Scientist: The target is a cysteine methyltransferase from the Terrabacteria group, possibly just one domain of it: MTFDEAVYSYLLTVPKGRVVTYGMIALAIGHPRAARRVGSALHRNPRPGEIPCHRVVNREGRLAPAFAFGGQRVQADLLLSEGVPSSERDGLLFVDLNEYLWRP

The starting design is a 69-residue minibinder: MTDEELERLAREVYNFVFDEMADEEDSDETNERFLARAGEVLREIVPDPEDAERVYELIRDYLYLATGR

Folding the sequences together gives this model.
Amino acid sequence: MTFDEAVYSYLLTVPKGRVVTYGMIALAIGHPRAARRVGSALHRNPRPGEIPCHRVVNREGRLAPAFAFGGQRVQADLLLSEGVPSSERDGLLFVDLNEYLWRP
Amino acid sequence: MTDEELERLAREVYNFVFDEMADEEDSDETNERFLARAGEVLREIVPDPEDAERVYELIRDYLYLATGR
Repeated sequence: MTFDEAVYSYLLTVPKGRVVTYGMIALAIGHPRAARRVGSALHRNPRPGEIPCHRVVNREGRLAPAFAFGGQRVQADLLLSEGVPSSERDGLLFVDLNEYLWRP
Repeated sequence: MTDEELERLAREVYNFVFDEMADEEDSDETNERFLARAGEVLREIVPDPEDAERVYELIRDYLYLATGR
């Protein structure tokens, strides 16, 4: 199993209504210091819409800026359709991790 | 460049630099080298320096978002 396949397999286990962080994915797949590489794997997602890259946020709950998901607004709309609201602070969008972080 | 073109280029350059460096571990040092190399690539391939800076900022923001900076 490649690194990217491990990222996607993990993401397929994250349910609607929950989010995970780049660091949690890196840790879960056995590469705890490879969050930059997780970011690359998400850019290469071969099945957008099926592999839920939109459920990935940073450790503060921040949504991806304008290039990973068609912008943070597109990611926010996808998350909202799954019951996960976002809030705005200084033009940036955040998910409340206390409420929505997935704890498998 | 349109916002969509800047975004696409940011993803392409991010992936290119990551693959070129082949360093899997995050650290302050590897992140600094990553960004320096991304800036070099952008100066070579993006004629308008203002557009190059905008793409660089997208890459930097995404890297720091992913690595928790």

Where do they meet?

Colleague: The site includes the target's helical Y22 and A35 to R44, plus loop residues R33, A34, N58, R59 and R62 to A68. It mixes arginines with aromatic side chains. All the structures are computer models, and each binding outcome is a prediction from evaluating them, with nothing measured.

Scientist: Binder Y14, in helix 1, hydrogen-bonds to the backbone of target R36 and rests against S40 and H43. What does Y14->F do?

Colleague: The mutant underperforms the starting design in silico, and the model cannot place it reliably. Phenylalanine lacks the hydroxyl for that bond, but without a trustworthy structure the cause stays open.

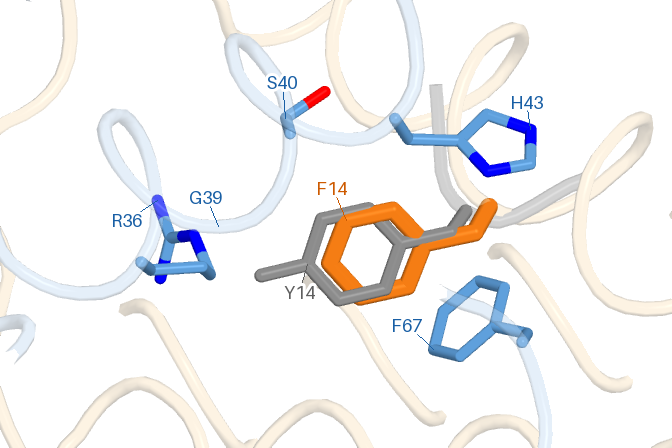
Binder Y14->F near target R36, S40 and H43, with the old side chain gray, the new one orange and target residues blue. These views use one predicted model apiece and draw its polar contacts as dashes; the description keeps to bonds found in a majority of the models.

Scientist: Binder A66, in helix 3, touches target Y22. How about A66->V?

Colleague: This one outperforms the start and becomes the current lead. Valine keeps Y22 and also reaches target A35 and G39. Some contacts lapse elsewhere, including binder Y62's with target Y22, but the branched side chain probably fills space that alanine leaves empty.

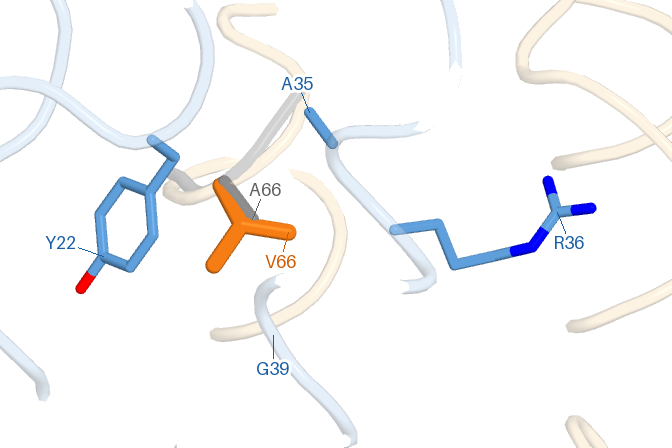
Binder A66->V beside target Y22, A35 and G39.

Scientist: Its neighbor L65 lies against target Y22, N58, R62, A64 and P65. And L65->F?

Colleague: It underperforms the current lead. The ring keeps those partners and adds target L63, while binder D26 loses touch with target A35. The extra bulk may shift the binder slightly out of position.

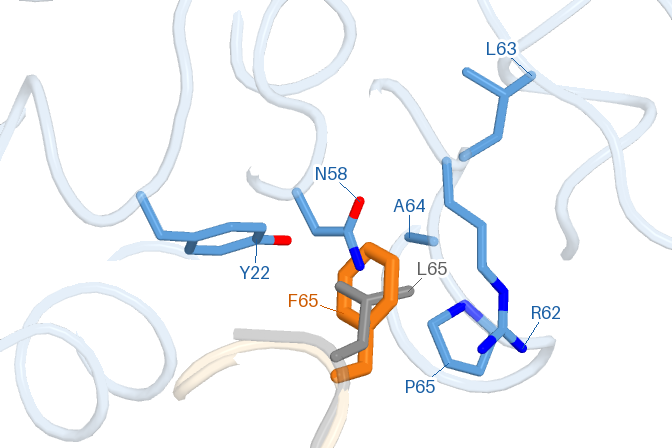
Binder L65->F among target Y22, N58, R62, L63, A64 and P65.

Scientist: In helix 1, binder F18 sits against target R37 and S40. What happens with F18->L?

Colleague: The mutant outperforms the current lead by a wide margin and replaces it. Leucine adds target R36. Binder N15 gains a hydrogen bond to target H43, and binder L65 a backbone bond to target N58. A smaller side chain seems to let the binder settle better.

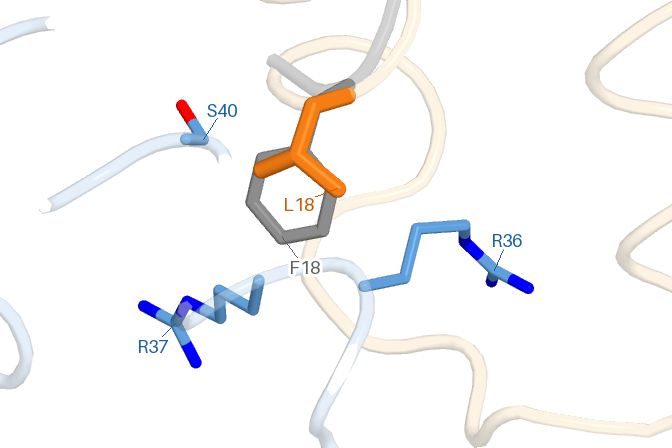
Binder L18 in place of F18, beside target R36, R37 and S40.

Scientist: Binder L63, in helix 3, leans on target R36. What about L63->K?

Colleague: It underperforms badly in silico, and no dependable bound structure emerges. A positive charge beside an arginine is a plausible cause, as is the loss of leucine's nonpolar surface.

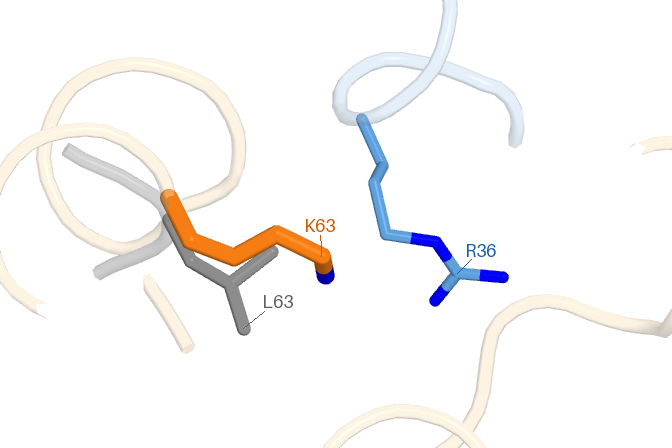
Binder L63->K near target R36, with the mutant overlaid on the earlier design's pose.

Scientist: The binder's loop residue E25 lies along target R33 and forms a salt bridge with it. How does E25->D fare?

Colleague: It underperforms by a long way. Aspartate loses R33, leaving a backbone hydrogen bond to target R36, and binder T30's bond to R36 disappears. The charge is the same, so the shorter reach is the likely trouble.

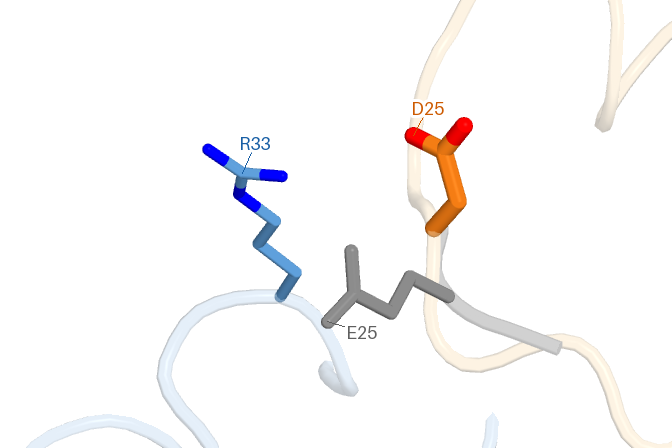
Binder E25->D with target R33.

Scientist: Binder F34, in helix 2, also contacts target R36. What comes of F34->Q?

Colleague: Here the mutant heavily underperforms. Glutamine hydrogen-bonds to R36, but binder E7, A10 and R11 all lose interactions with target F67. Those distant losses suggest that the ring helps hold the binder's helices in place.

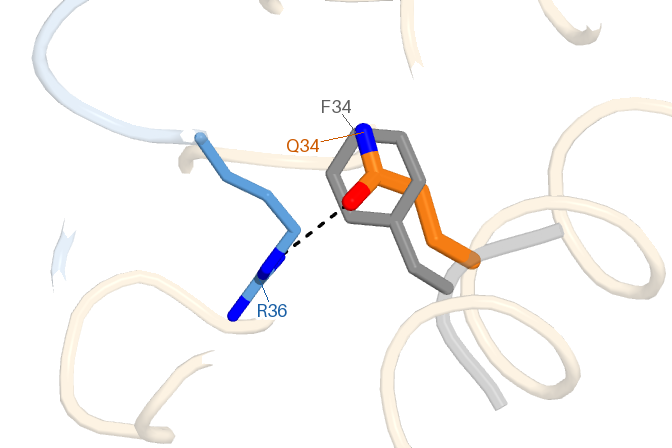
Binder F34->Q with target R36.

Scientist: Binder L18 touches target R36, R37 and S40. Suppose we take L18->T?

Colleague: That outperforms the current lead and is carried forward. Threonine keeps R37 and S40 but lets go of R36, which binder Y14 now rests against. Binder N15 also gains side-chain contact with target H43 while leaving R44. Less bulk here apparently lets the neighbors fit more closely.

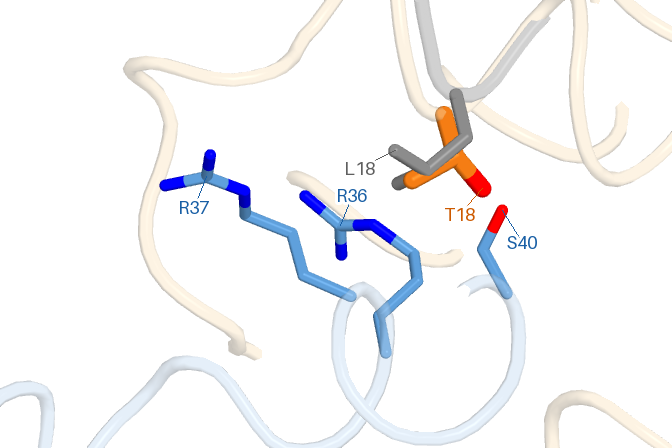
Binder L18->T beside target R36, R37 and S40.

Scientist: Early in helix 1, binder E7 contacts target F67. What does E7->R give?

Colleague: The prediction is about level, so the current lead stays. Arginine hydrogen-bonds to the backbone of target P65 and F69 and lies along F69 to G71. Why these new contacts bring no gain is unclear.

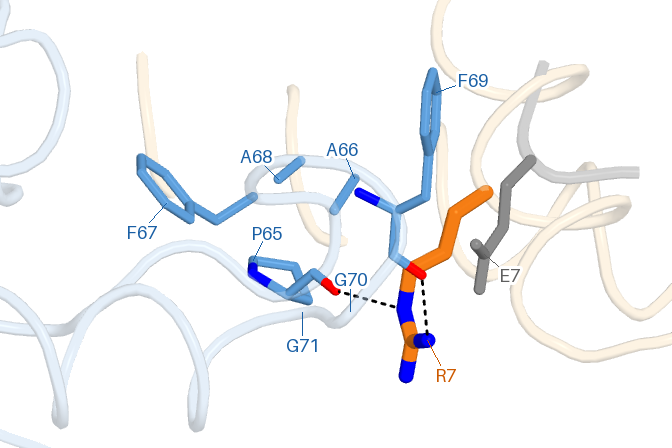
Binder E7->R along the target loop from P65 to G71.

Scientist: Binder Y14 now touches target R36, S40 and H43, and still bonds to the R36 backbone. And Y14->Q?

Colleague: In silico, it underperforms. Glutamine retains only S40, to which it hydrogen-bonds, and binder N15 loses target H43. A flexible amide probably cannot cover this surface as a ring does.

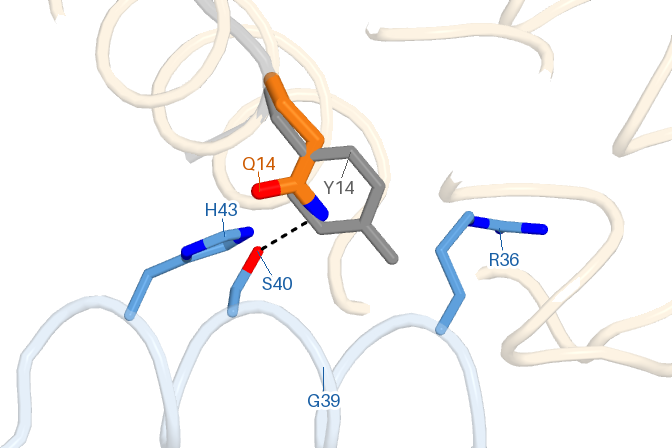
Binder Y14->Q near target R36, S40 and H43.

Scientist: Binder R11, in helix 1, lies against target H43 and F67 and bonds to the F67 backbone. What about R11->K?

Colleague: It roughly matches the current lead and is not adopted. Lysine keeps H43 and the backbone bond, though it no longer rests against F67. Either long hydrogen-bond donor seems to serve.

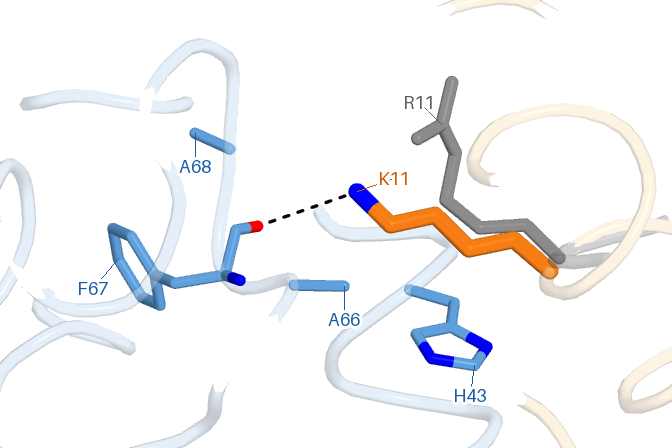
Binder R11->K near target H43 and F67.

Scientist: Binder I59, in helix 3, only grazes target F67. How does I59->W do?

Colleague: It underperforms severely. Tryptophan still only grazes F67, and binder N15 shifts contact from target H43 to R44. That explains little; perhaps the large ring crowds the binder's own core.

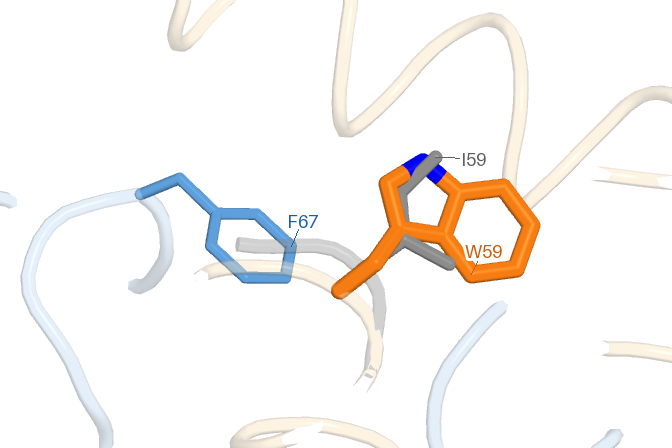
Binder I59->W near target F67.

Scientist: Binder Y14 still has its bond to the target R36 backbone and its contacts with R36, S40 and H43. What does Y14->F do in the current lead?

Colleague: This time it performs about equally, and tyrosine stays. The bond goes, but the ring keeps those neighbors. Since the same change underperforms in the starting design, the hydroxyl's value appears to depend on the rest of the interface.

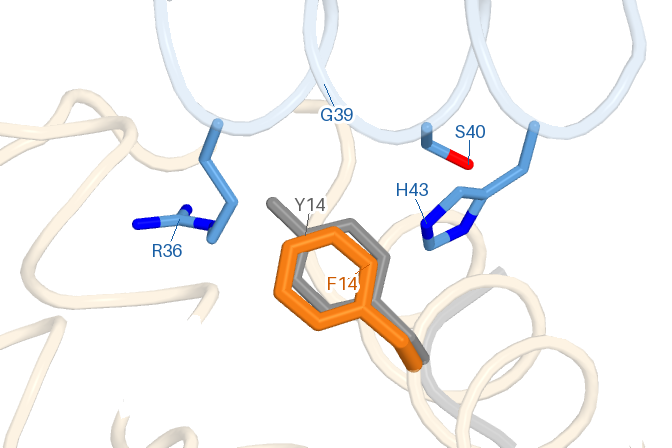
Binder Y14->F beside target R36, S40 and H43.

Scientist: Binder E24, in the loop, bonds to target R36 through its backbone. And E24->F?

Colleague: There is no clear difference, so it is left out. The backbone bond survives. Target R36 trades interactions with binder D26, T30 and N31 for bonds to the backbones of binder T18 and M21, which may roughly balance.

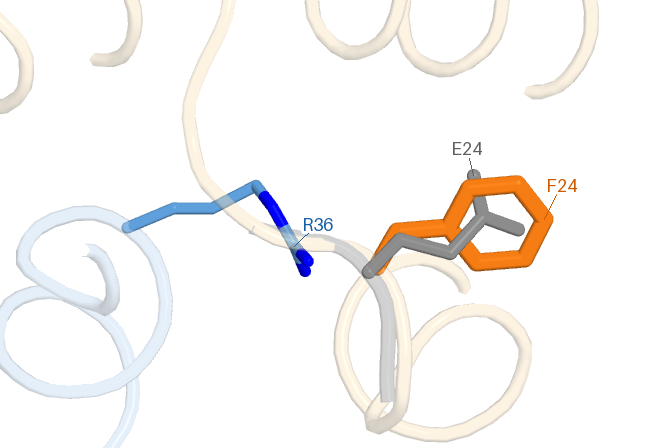
Binder E24->F with target R36.

Scientist: Binder D19, in helix 1, forms a salt bridge with target R44. What follows from D19->Y?

Colleague: The mutant underperforms. Tyrosine finds no lasting partner on the target, so the change seems to surrender a charge pair for nothing in return.

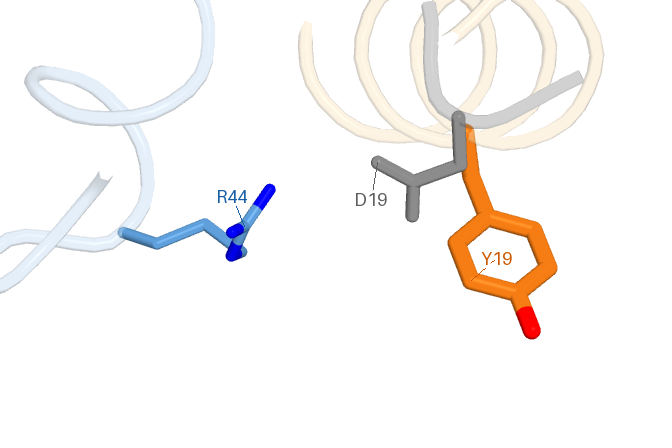
Binder D19->Y with target R44.

Scientist: In the loop, binder D26 touches target R33 and A34 and makes a backbone-to-backbone bond with R33. It also bonds to the backbone of target A35 and R36 and forms a salt bridge with R36. What about D26->N?

Colleague: Despite the similar shape, it underperforms. Only the R33 interactions remain, and binder T30 loses its bond to target R36. A neutral amide cannot form the salt bridge and probably accepts the backbone hydrogen bonds less well.

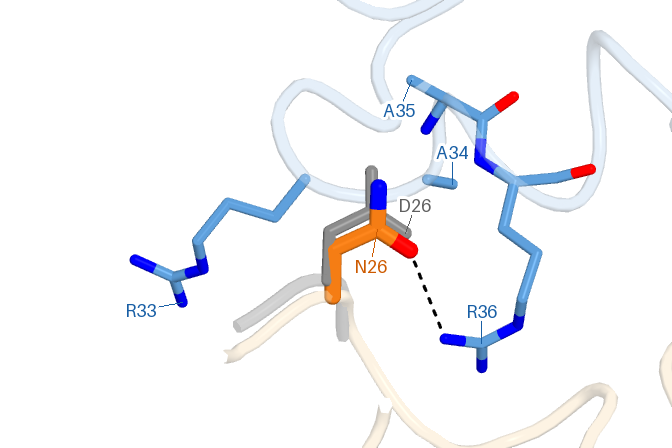
Binder D26->N beside target R33, A34, A35 and R36.

Scientist: Binder L58, in helix 3, rests against target F67. How does L58->F compare?

Colleague: It comes out about even, and leucine stays. Phenylalanine keeps the same partner, suggesting room for either nonpolar side chain.

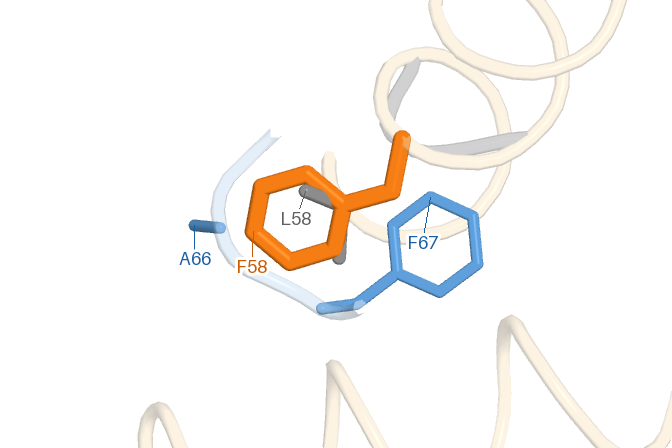
Binder L58->F near target A66 and F67.

Scientist: Binder D26 engages target R33 through R36, including that salt bridge. What does D26->Y do?

Colleague: It underperforms the current lead by a large margin. Again only R33 is retained, and now both binder T30 and N31 lose their bonds to target R36. Added bulk likely compounds the missing charge.

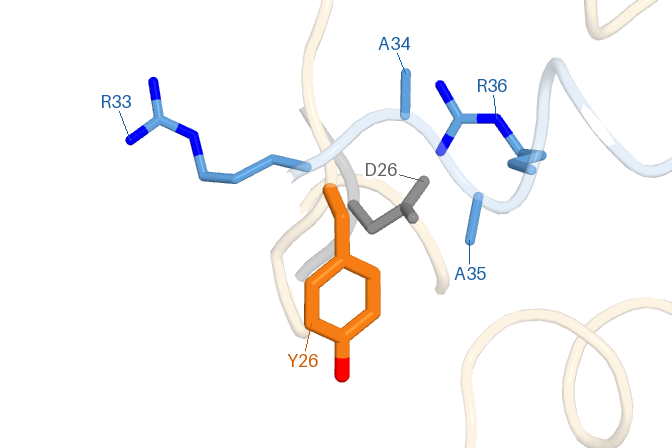
Binder D26->Y beside target R33, A34, A35 and R36.

Scientist: Which design comes out best overall?

Colleague: The one carrying A66->V and T18, reached through F18->L and then L18->T. It far outperforms the start in silico, and its interface is modelled with confidence: MTDEELERLAREVYNFVTDEMADEEDSDETNERFLARAGEVLREIVPDPEDAERVYELIRDYLYLVTGR

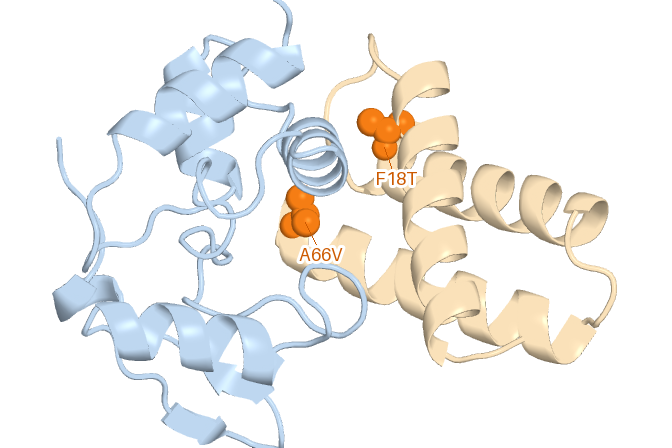
The final complex, with the target pale blue, the binder pale orange and the side chains that differ from the start as orange spheres.

Scientist: So what does this target want from a binder?

Colleague: The predictions favor acidic side chains facing its arginines: binder E25 for target R33, D26 for R36 and D19 for R44. Around target R36 they also favor the nonpolar binder residues F34 and L63, with T30 and N31 supplying hydrogen bonds in the model.

Size matters too. Binder position 14 does best with an aromatic ring over target S40 and H43, position 18 with a small side chain like threonine, and position 66 with valine near target Y22, A35 and G39. Near target F67, binder positions 7, 11 and 58 tolerate the substitutions tried without benefiting.

The predictions argue against shortening binder E25, neutralizing D19 or D26, making F34 polar, putting lysine at 63, or placing large rings at 18, 59 or 65. New contacts alone are no guarantee of better predicted binding.